The target is a DUF2249 domain-containing protein from Terasakiella, and the sequence used here may be a single domain of it.

Target sequence: MTIKANNNYPCDGKIPEGWDLPELKDRVEIKDNCVFADLTGLSAPTPMVGTLKILEQLSTEQHFEGLYPHSPIQLFPHLNENGWSWEVLEKTPKGVTLKIFKESKTA

The site is mostly helical. The target's P45, M48, V49, L52 and L55 form a nonpolar patch, with K25, K53, E56, Q57, H78 and N82 providing charged and polar groups nearby. The binder is a nanobody (VHH), and both chains are numbered sequentially rather than by an antibody scheme.

Starting design: QVQLQESGGGLVQAGGSLRLSCKASGIIVSTNYMTWYRQAPGKERELVALIMRNGNTYTVDSVKGRFTISRDNVQNTVYLEMNNLKPEDTAVYYCNAFTLGGLVDYWGQGTQVTVSS

Predicted complex (target, then binder):
């Protein structure tokens, strides 16, 4: 696994209609197949709930990148249980950027 | 059709207790992520509690130690037990479900909780 330096925000699109994510208002950007959320400044368990809601709504082609205030260790067992892979893209004083993805989503 | 129906709200004095219920149909509560949110007048809807599919529970700091989320898999119902209620807990409380493989959340219609001092 390789941490990608200094390019934390590959996505800059608008959130799709129908995504009712009150805890993530104004924090989500979507471009192509990448859904990004800036979760810094949120207290537990809000970053985890927001992450799970996004993952539940991802299409087969999409992946999620989350910027967390610290490593979201409580999230990892839930990712594993649901077949999600993850890798750390970057660690900085601002936080930890995590990529979460599946190789494929079964229909 | 998925439906979530909240009940159990009402008027209560500060320091009192209430138990909210969320009866689900069209989904199975034990195979979904179930949450409670609340919305006070003029404020945005905010997360209160979460119960995971494996039964682990989480609450936000403002209600930690006072509110408990739980579920009854036989009745297909999720609960929010609210103790030591404070006026700032006054809000409409909403049940929410993430469906497995779904495209959007499901929400109930809400139940009003009013805490008087």
């Amino acid at each position: 696994m390789t941490i990608k330096a200094n390019n934390n925000y590959p996505c800059d699109g608008k959130i799709p209609e129908g995504w009712d994510l009150p805890e993530l208002k104004d924090r989500v950007e979507i471009k192509d197949n990448c859904v990004f959320a800036d979760l810094t400044g949120l207290s537990a368990p809000t970053p985890m709930v927001g992450t799970l809601k996004i993952l539940e709504q991802l299409s087969t082609e999409q992946h999620f990148e989350g910027l967390y205030p610290h490593s979201p260790i409580q999230l990892f067992p839930h990712l594993n249980e649901n077949g999600w892979s993850w890798e750390v893209l970057e660690k900085t004083p601002k936080g930890v950027t995590l990529k979460i993805f599946k190789e494929s989503k079964t229909a | 059709q998925v439906q979530l129906q909240e009940s159990g709200g009402g008027l209560v004095q500060a320091g009192g207790s209430l138990r909210l219920s969320c009866k689900a149909s069209g989904i199975i509560v034990s195979t979904n992520y179930m949450t409670w949110y609340r919305q006070a007048p003029g404020k945005e809807r905010e997360l209160v509690a979460l119960i995971m599919r494996n039964g682990n529970t989480y609450t936000v700091d403002s209600v930690k130690g006072r509110f408990t989320i739980s579920r009854d898999n036989v009745q297909n119902t999720v609960y929010l037990e609210m103790n030591n209620l404070k006026p700032e807990d006054t809000a409409v409380y909403y049940c929410n479900a993430f469906t497995l493989g779904g495209l959007v959340d499901y929400w109930g219609q809400g139940t009003q909780v009013t805490v008087s001092s």

Every structure here is modelled, and every effect on binding is a computed judgement of the modelled interface, with nothing measured. Each candidate is built on the best design so far, the incumbent, and compared with it. Substitutions are always in the binder.

At the start, the binder's L47, L50, M52 and Y58 cover the nonpolar patch, while Y33 and F98 lie against the target's L52. The binder's Y37, N96 and D105 converge on the target's K53. Its E44 forms a salt bridge with the target's K25, and its R53 hydrogen-bonds to the target's N82.

The first candidate is T59D, in CDR2, and predicted affinity falls. The threonine only grazes the target's A44 and P45, and with aspartate the model cannot place the binder reliably. A charge beside these nonpolar residues may be unfavorable, but so light a contact does little to explain the loss.

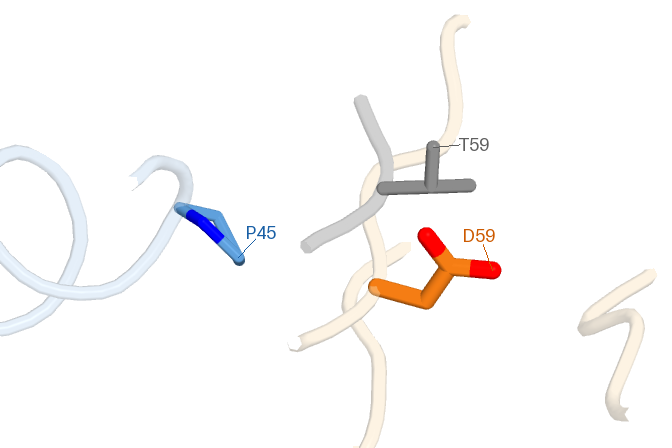
T59D beside the target's P45, with the old side chain in gray, the new one in orange and target residues in blue. The close-ups each come from a single predicted structure, whose polar contacts are dashed; only those that persist from model to model count as bonds in the text.

With T99S, in CDR3, computed binding is essentially unchanged. Both side chains just brush the target's E56, so the threonine's methyl group appears to add little. The incumbent stays.

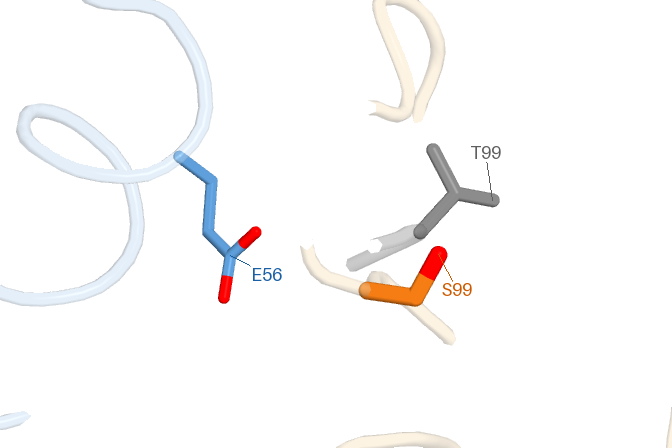
T99S and the target's E56.

G101S and D105T together, both in CDR3, make computed binding go down. The binder's G101 lies lightly against the target's E56, while D105 packs against the target's K53 and forms a salt bridge with it. The candidate has no dependable pose. Threonine cannot supply that charge pairing, and serine may restrict the loop, so either could be responsible.

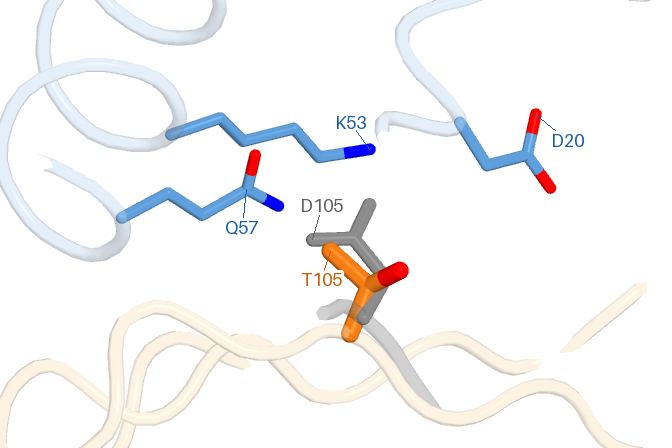
D105T laid onto the earlier design's pose, with the target's D20, K53 and Q57.

Predicted affinity is lower for L50E in CDR2 combined with V104Y in CDR3. The binder's L50 rests on the target's V49, whereas V104 has no consistent contact, and the new complex is too uncertain to read. Burying a carboxylate against valine would be costly, which makes L50E the likelier cause, though this pair alone cannot establish it.

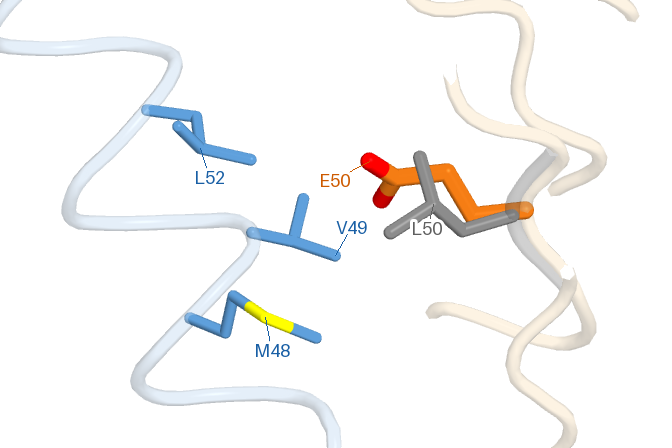
L50E laid onto the earlier design's pose, with the target's M48, V49 and L52.

Y33H in CDR1, with L103T and V104Y in CDR3, leaves predicted affinity about level. Histidine lies on the target's L52 as tyrosine does. Position 103 skims the target's Q57 before and after, and the new Y104 does so too. Nothing is carried forward, but V104Y is tolerated here, which adds to the suspicion of L50E in the previous candidate.

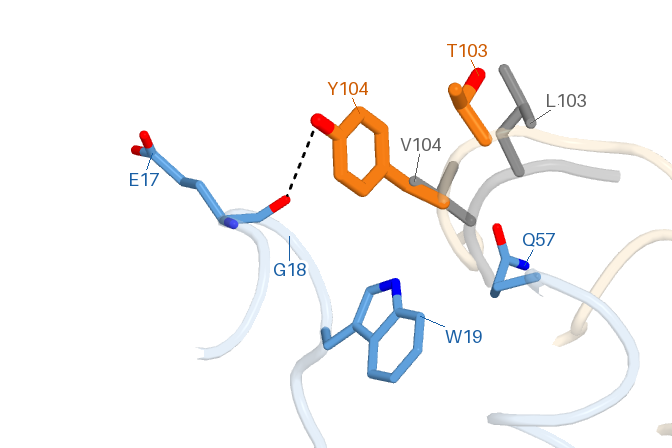
V104Y and L103T with the target's E17, G18, W19 and Q57.

For N54D and T57S in CDR2, plus L103G in CDR3, predicted affinity rises. Position 54 stays in marginal contact with the target's H78, and position 57 has no steady partner in either form. Glycine at 103 grazes the target's E56 as well as Q57. Aspartate may suit the neighboring histidine, and glycine may let the loop settle closer, but the contacts change too little to explain the gain or assign it. All three substitutions enter the incumbent.

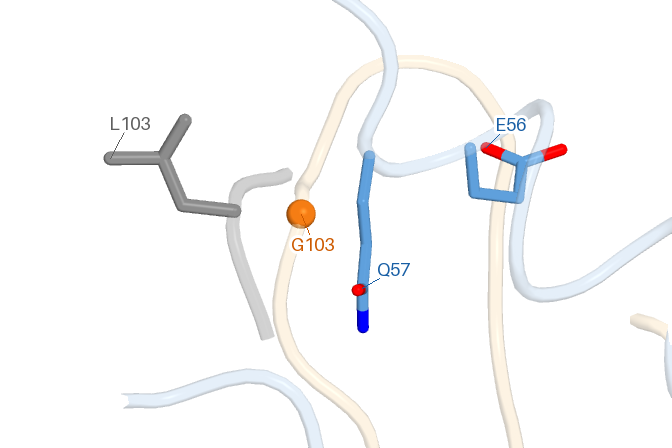
L103G with the target's E56 and Q57.

R53T in CDR2 and L100I in CDR3 come next, and computed binding goes up sharply. The arginine's hydrogen bond to the target's N82 disappears, and threonine only brushes the target's H78 and E81. At position 100, leucine lies against the target's E56 and N82, whereas isoleucine keeps N82 and reaches the target's L52 and L55, better company for a hydrocarbon side chain.

The surroundings rearrange as well. The binder's Y33 moves its hydrogen bond from the target's N82 to H78 and packs on that ring, and the binder's D54 also hydrogen-bonds to it. Meanwhile the binder's Y37 loses its bond to the target's K53, and its M52 leaves the target's L52. Better nonpolar packing and a firmer hold on the histidine plausibly outweigh these losses, though neither substitution is tested alone. This candidate becomes the incumbent.

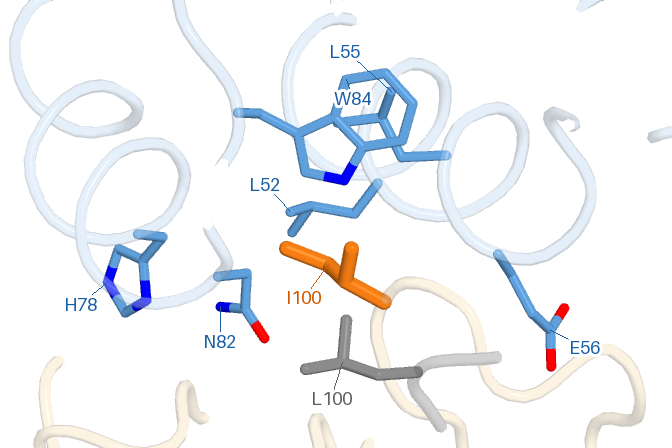
L100I with the target's L52, L55, E56, H78, N82 and W84.

G102I, in CDR3, lowers predicted affinity by a wide margin. Isoleucine touches the target's E56 as lightly as glycine does. The binder's I100 gains contact with the target's W84, but its D105 and Y37 stop packing on the target's E56 and E23, respectively. These distant changes suggest that a side chain here shifts the loop and the way the binder sits.

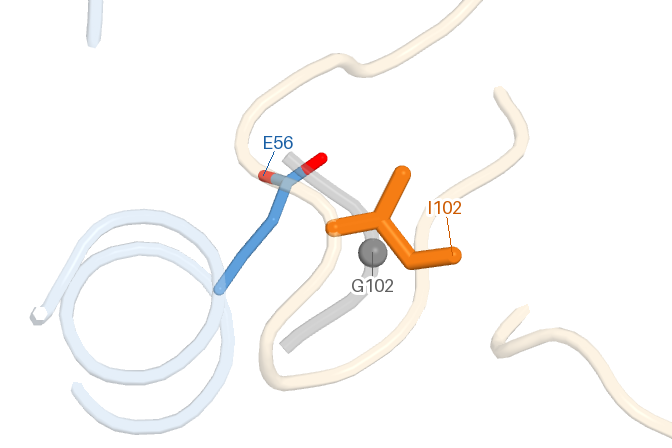
G102I and the target's E56.

Y33R, M52F and F98W put a substitution in each CDR, and predicted affinity falls steeply. In the incumbent, Y33 packs on the target's L52 and H78 and hydrogen-bonds to the latter. M52 covers the target's M48 and H78, and F98 spans the target's L52, K53 and E56. No trustworthy pose emerges for the candidate. Adding a charge and bulkier rings probably disrupts a closely fitted center, but the effects cannot be separated.

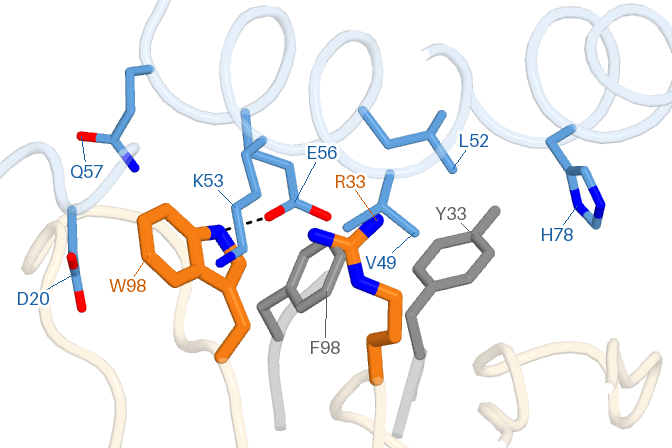
Y33R and F98W with the target's D20, V49, L52, K53, E56, Q57 and H78.

Computed binding also goes down a long way with I100W and D105S in CDR3. Tryptophan keeps the target's L55 and N82 but trades L52 for W84. Serine hydrogen-bonds to the target's D20, giving up the aspartate's salt bridge to the target's K53 and its contacts with E56. The binder's G101 and G103 also lose their main-chain hydrogen bonds to the target's L55 and E56. Relieving the like-charge approach between the binder's D105 and the target's E56 evidently does not compensate, and the large ring may be prying the loop away.

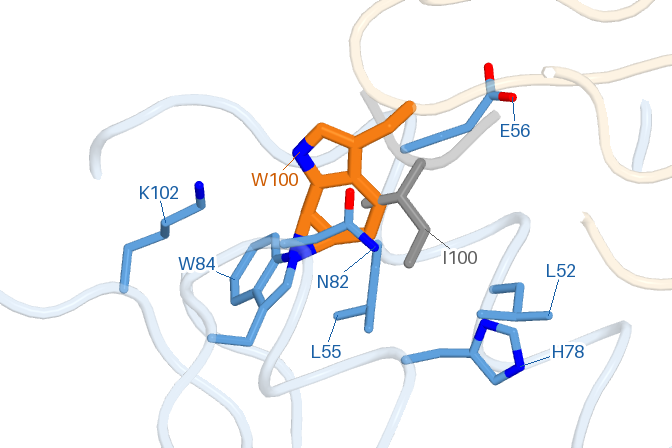
I100W with the target's L52, L55, E56, H78, N82, W84 and K102.

T53Q and Y58S in CDR2, with F98L in CDR3, give a much lower predicted affinity. Glutamine remains peripheral, adding only a faint contact with the target's N82. Serine keeps the target's P45 but not M48, and leucine has the same partners as phenylalanine. Elsewhere, the binder's Y33 switches its hydrogen bond back from the target's H78 to N82, and its D54 stops packing on that histidine. The binder's Y37 bonds to the target's K53 again while N96 lets go. This partial return to the earlier arrangement may explain the drop, without identifying which substitution causes it.

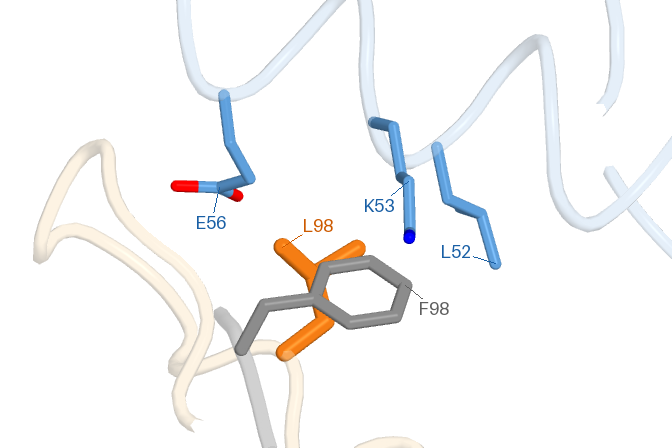
F98L with the target's L52, K53 and E56.

When L50R and Y58D are combined in CDR2, predicted affinity falls heavily. The incumbent's L50 sits on the target's V49 and its Y58 on the target's P45 and M48, while the candidate cannot be placed with confidence. Both substitutions bring charge toward the nonpolar patch. Position 50 has now carried either sign of charge in a losing candidate, consistent with a need for a nonpolar side chain there.

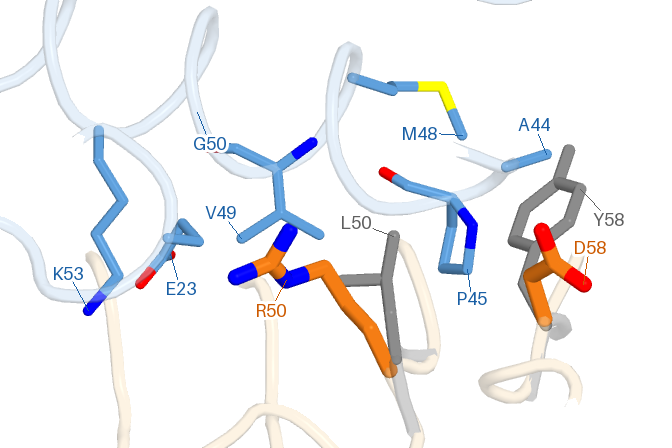
L50R and Y58D laid onto the earlier design's pose, with the target's E23, A44, P45, M48, V49, G50 and K53.

With T53N in CDR2 and T99H and I100H in CDR3, computed binding goes down. Positions 53 and 99 keep their faint contacts. Histidine at 100 makes a hydrogen bond involving the backbone with the target's E56, but abandons the isoleucine's packing on the target's L52, L55 and N82. The main-chain bonds from the binder's G101 and G103 vanish again. They are lost in both candidates that replace I100, suggesting that isoleucine helps seat the loop, although each includes other substitutions.

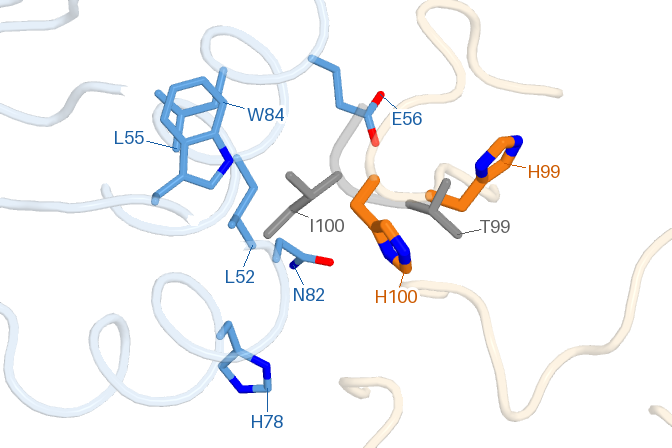
I100H and T99H with the target's L52, L55, E56, H78, N82 and W84.

Predicted affinity is far lower with G102F alone. The ring merely grazes the target's E56. As with G102I, the binder's I100 picks up the target's W84 and its D105 stops packing on the target's E56, and here G101 also loses its main-chain bond to the target's L55. With both a branched and an aromatic replacement disfavored, the loop probably depends on glycine's small size or backbone freedom.

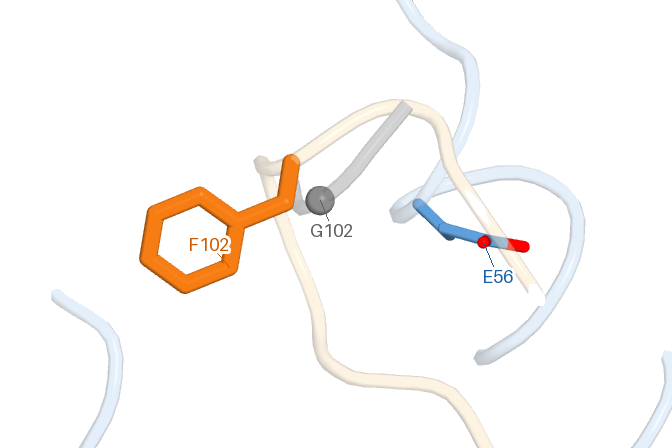
G102F and the target's E56, with the old binder laid onto the new pose.

D54T in CDR2, with F98W and G101K in CDR3, sends computed binding sharply down. The incumbent's D54 packs on and hydrogen-bonds to the target's H78, F98 covers the target's L52, K53 and E56, and G101 bonds through its main chain to the target's L55. The candidate's pose is unresolved. Each substitution disturbs an established contact, and although F98W now appears in two large losses, it is never isolated.

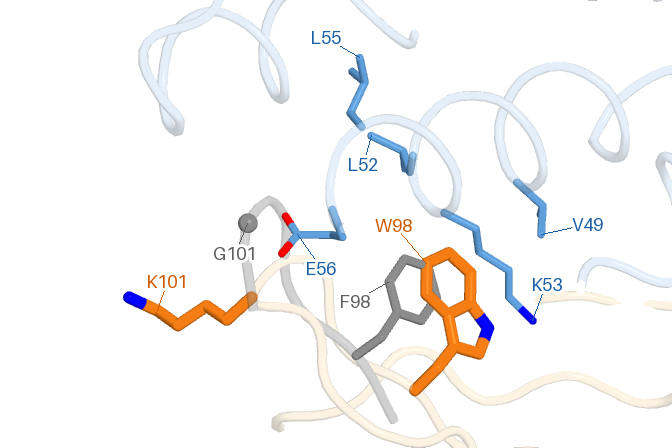
F98W and G101K with the target's V49, L52, K53, L55 and E56.

Y58D is then tried by itself, and predicted affinity rises. Aspartate stays against the target's P45 and gives up the tyrosine's contact with the target's M48, so the contacts do not explain the improvement. The result does show that the ring is dispensable in the model, and it points to L50R as the source of the earlier pair's loss. Y58D is kept.

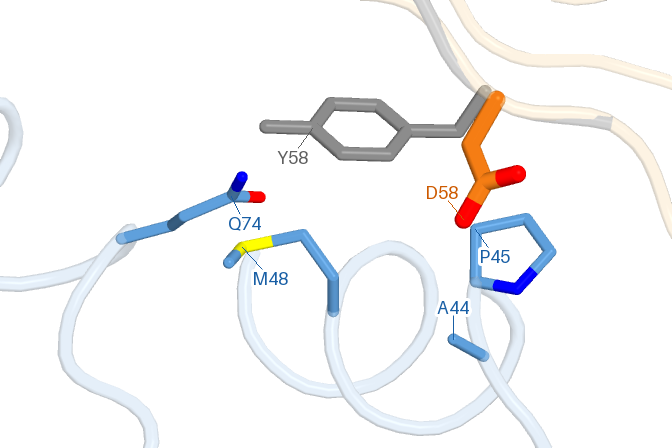
Y58D with the target's A44, P45, M48 and Q74.

This incumbent is the best design overall, carrying R53T, N54D, T57S, Y58D, L100I and L103G. Its modelled interface is confident, and its predicted affinity is far higher than the starting design's.

Final design: QVQLQESGGGLVQAGGSLRLSCKASGIIVSTNYMTWYRQAPGKERELVALIMTDGNSDTVDSVKGRFTISRDNVQNTVYLEMNNLKPEDTAVYYCNAFTIGGGVDYWGQGTQVTVSS

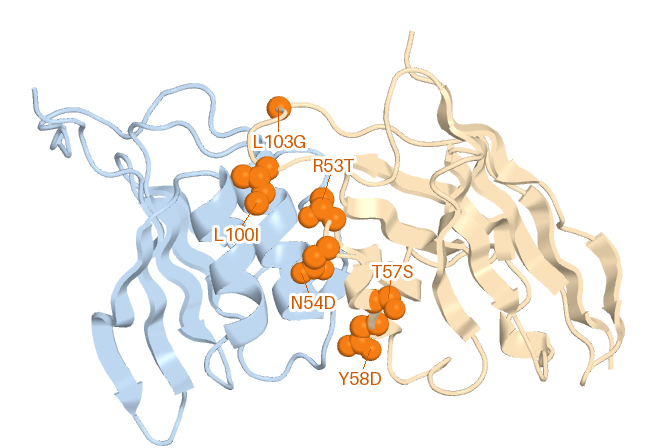
The whole final complex, with the target in pale blue, the binder in pale orange and the side chains that differ from the start as orange spheres.

The predictions favor a nonpolar center. The binder's L47, L50 and M52 cover the target's P45, M48 and V49, its F98 lies over the target's L52, and its I100 reaches the target's L52 and L55. Around this, the target's H78 is met by hydrogen bonds from the binder's Y33 and D54, and the target's K53 by N96 and an acidic D105. The framework's E44 and D61 engage the target's K25 and S43. A short threonine at binder position 53 belongs to the best arrangement, and aspartate is preferred to tyrosine at 58. In CDR3, glycines at 101 to 103 appear to let the main chain hydrogen-bond directly to the backbone of the target's L55 and E56.

The clearest things to avoid, in these predictions, are bulk at binder position 102 and charge at 50, while aspartate at 59 is disfavored in the starting design. Rings at 100, tryptophan at 98, side chains at 101 and loss of the acid at 105 also accompany lower computed binding, but only in combinations, so each is a weaker warning.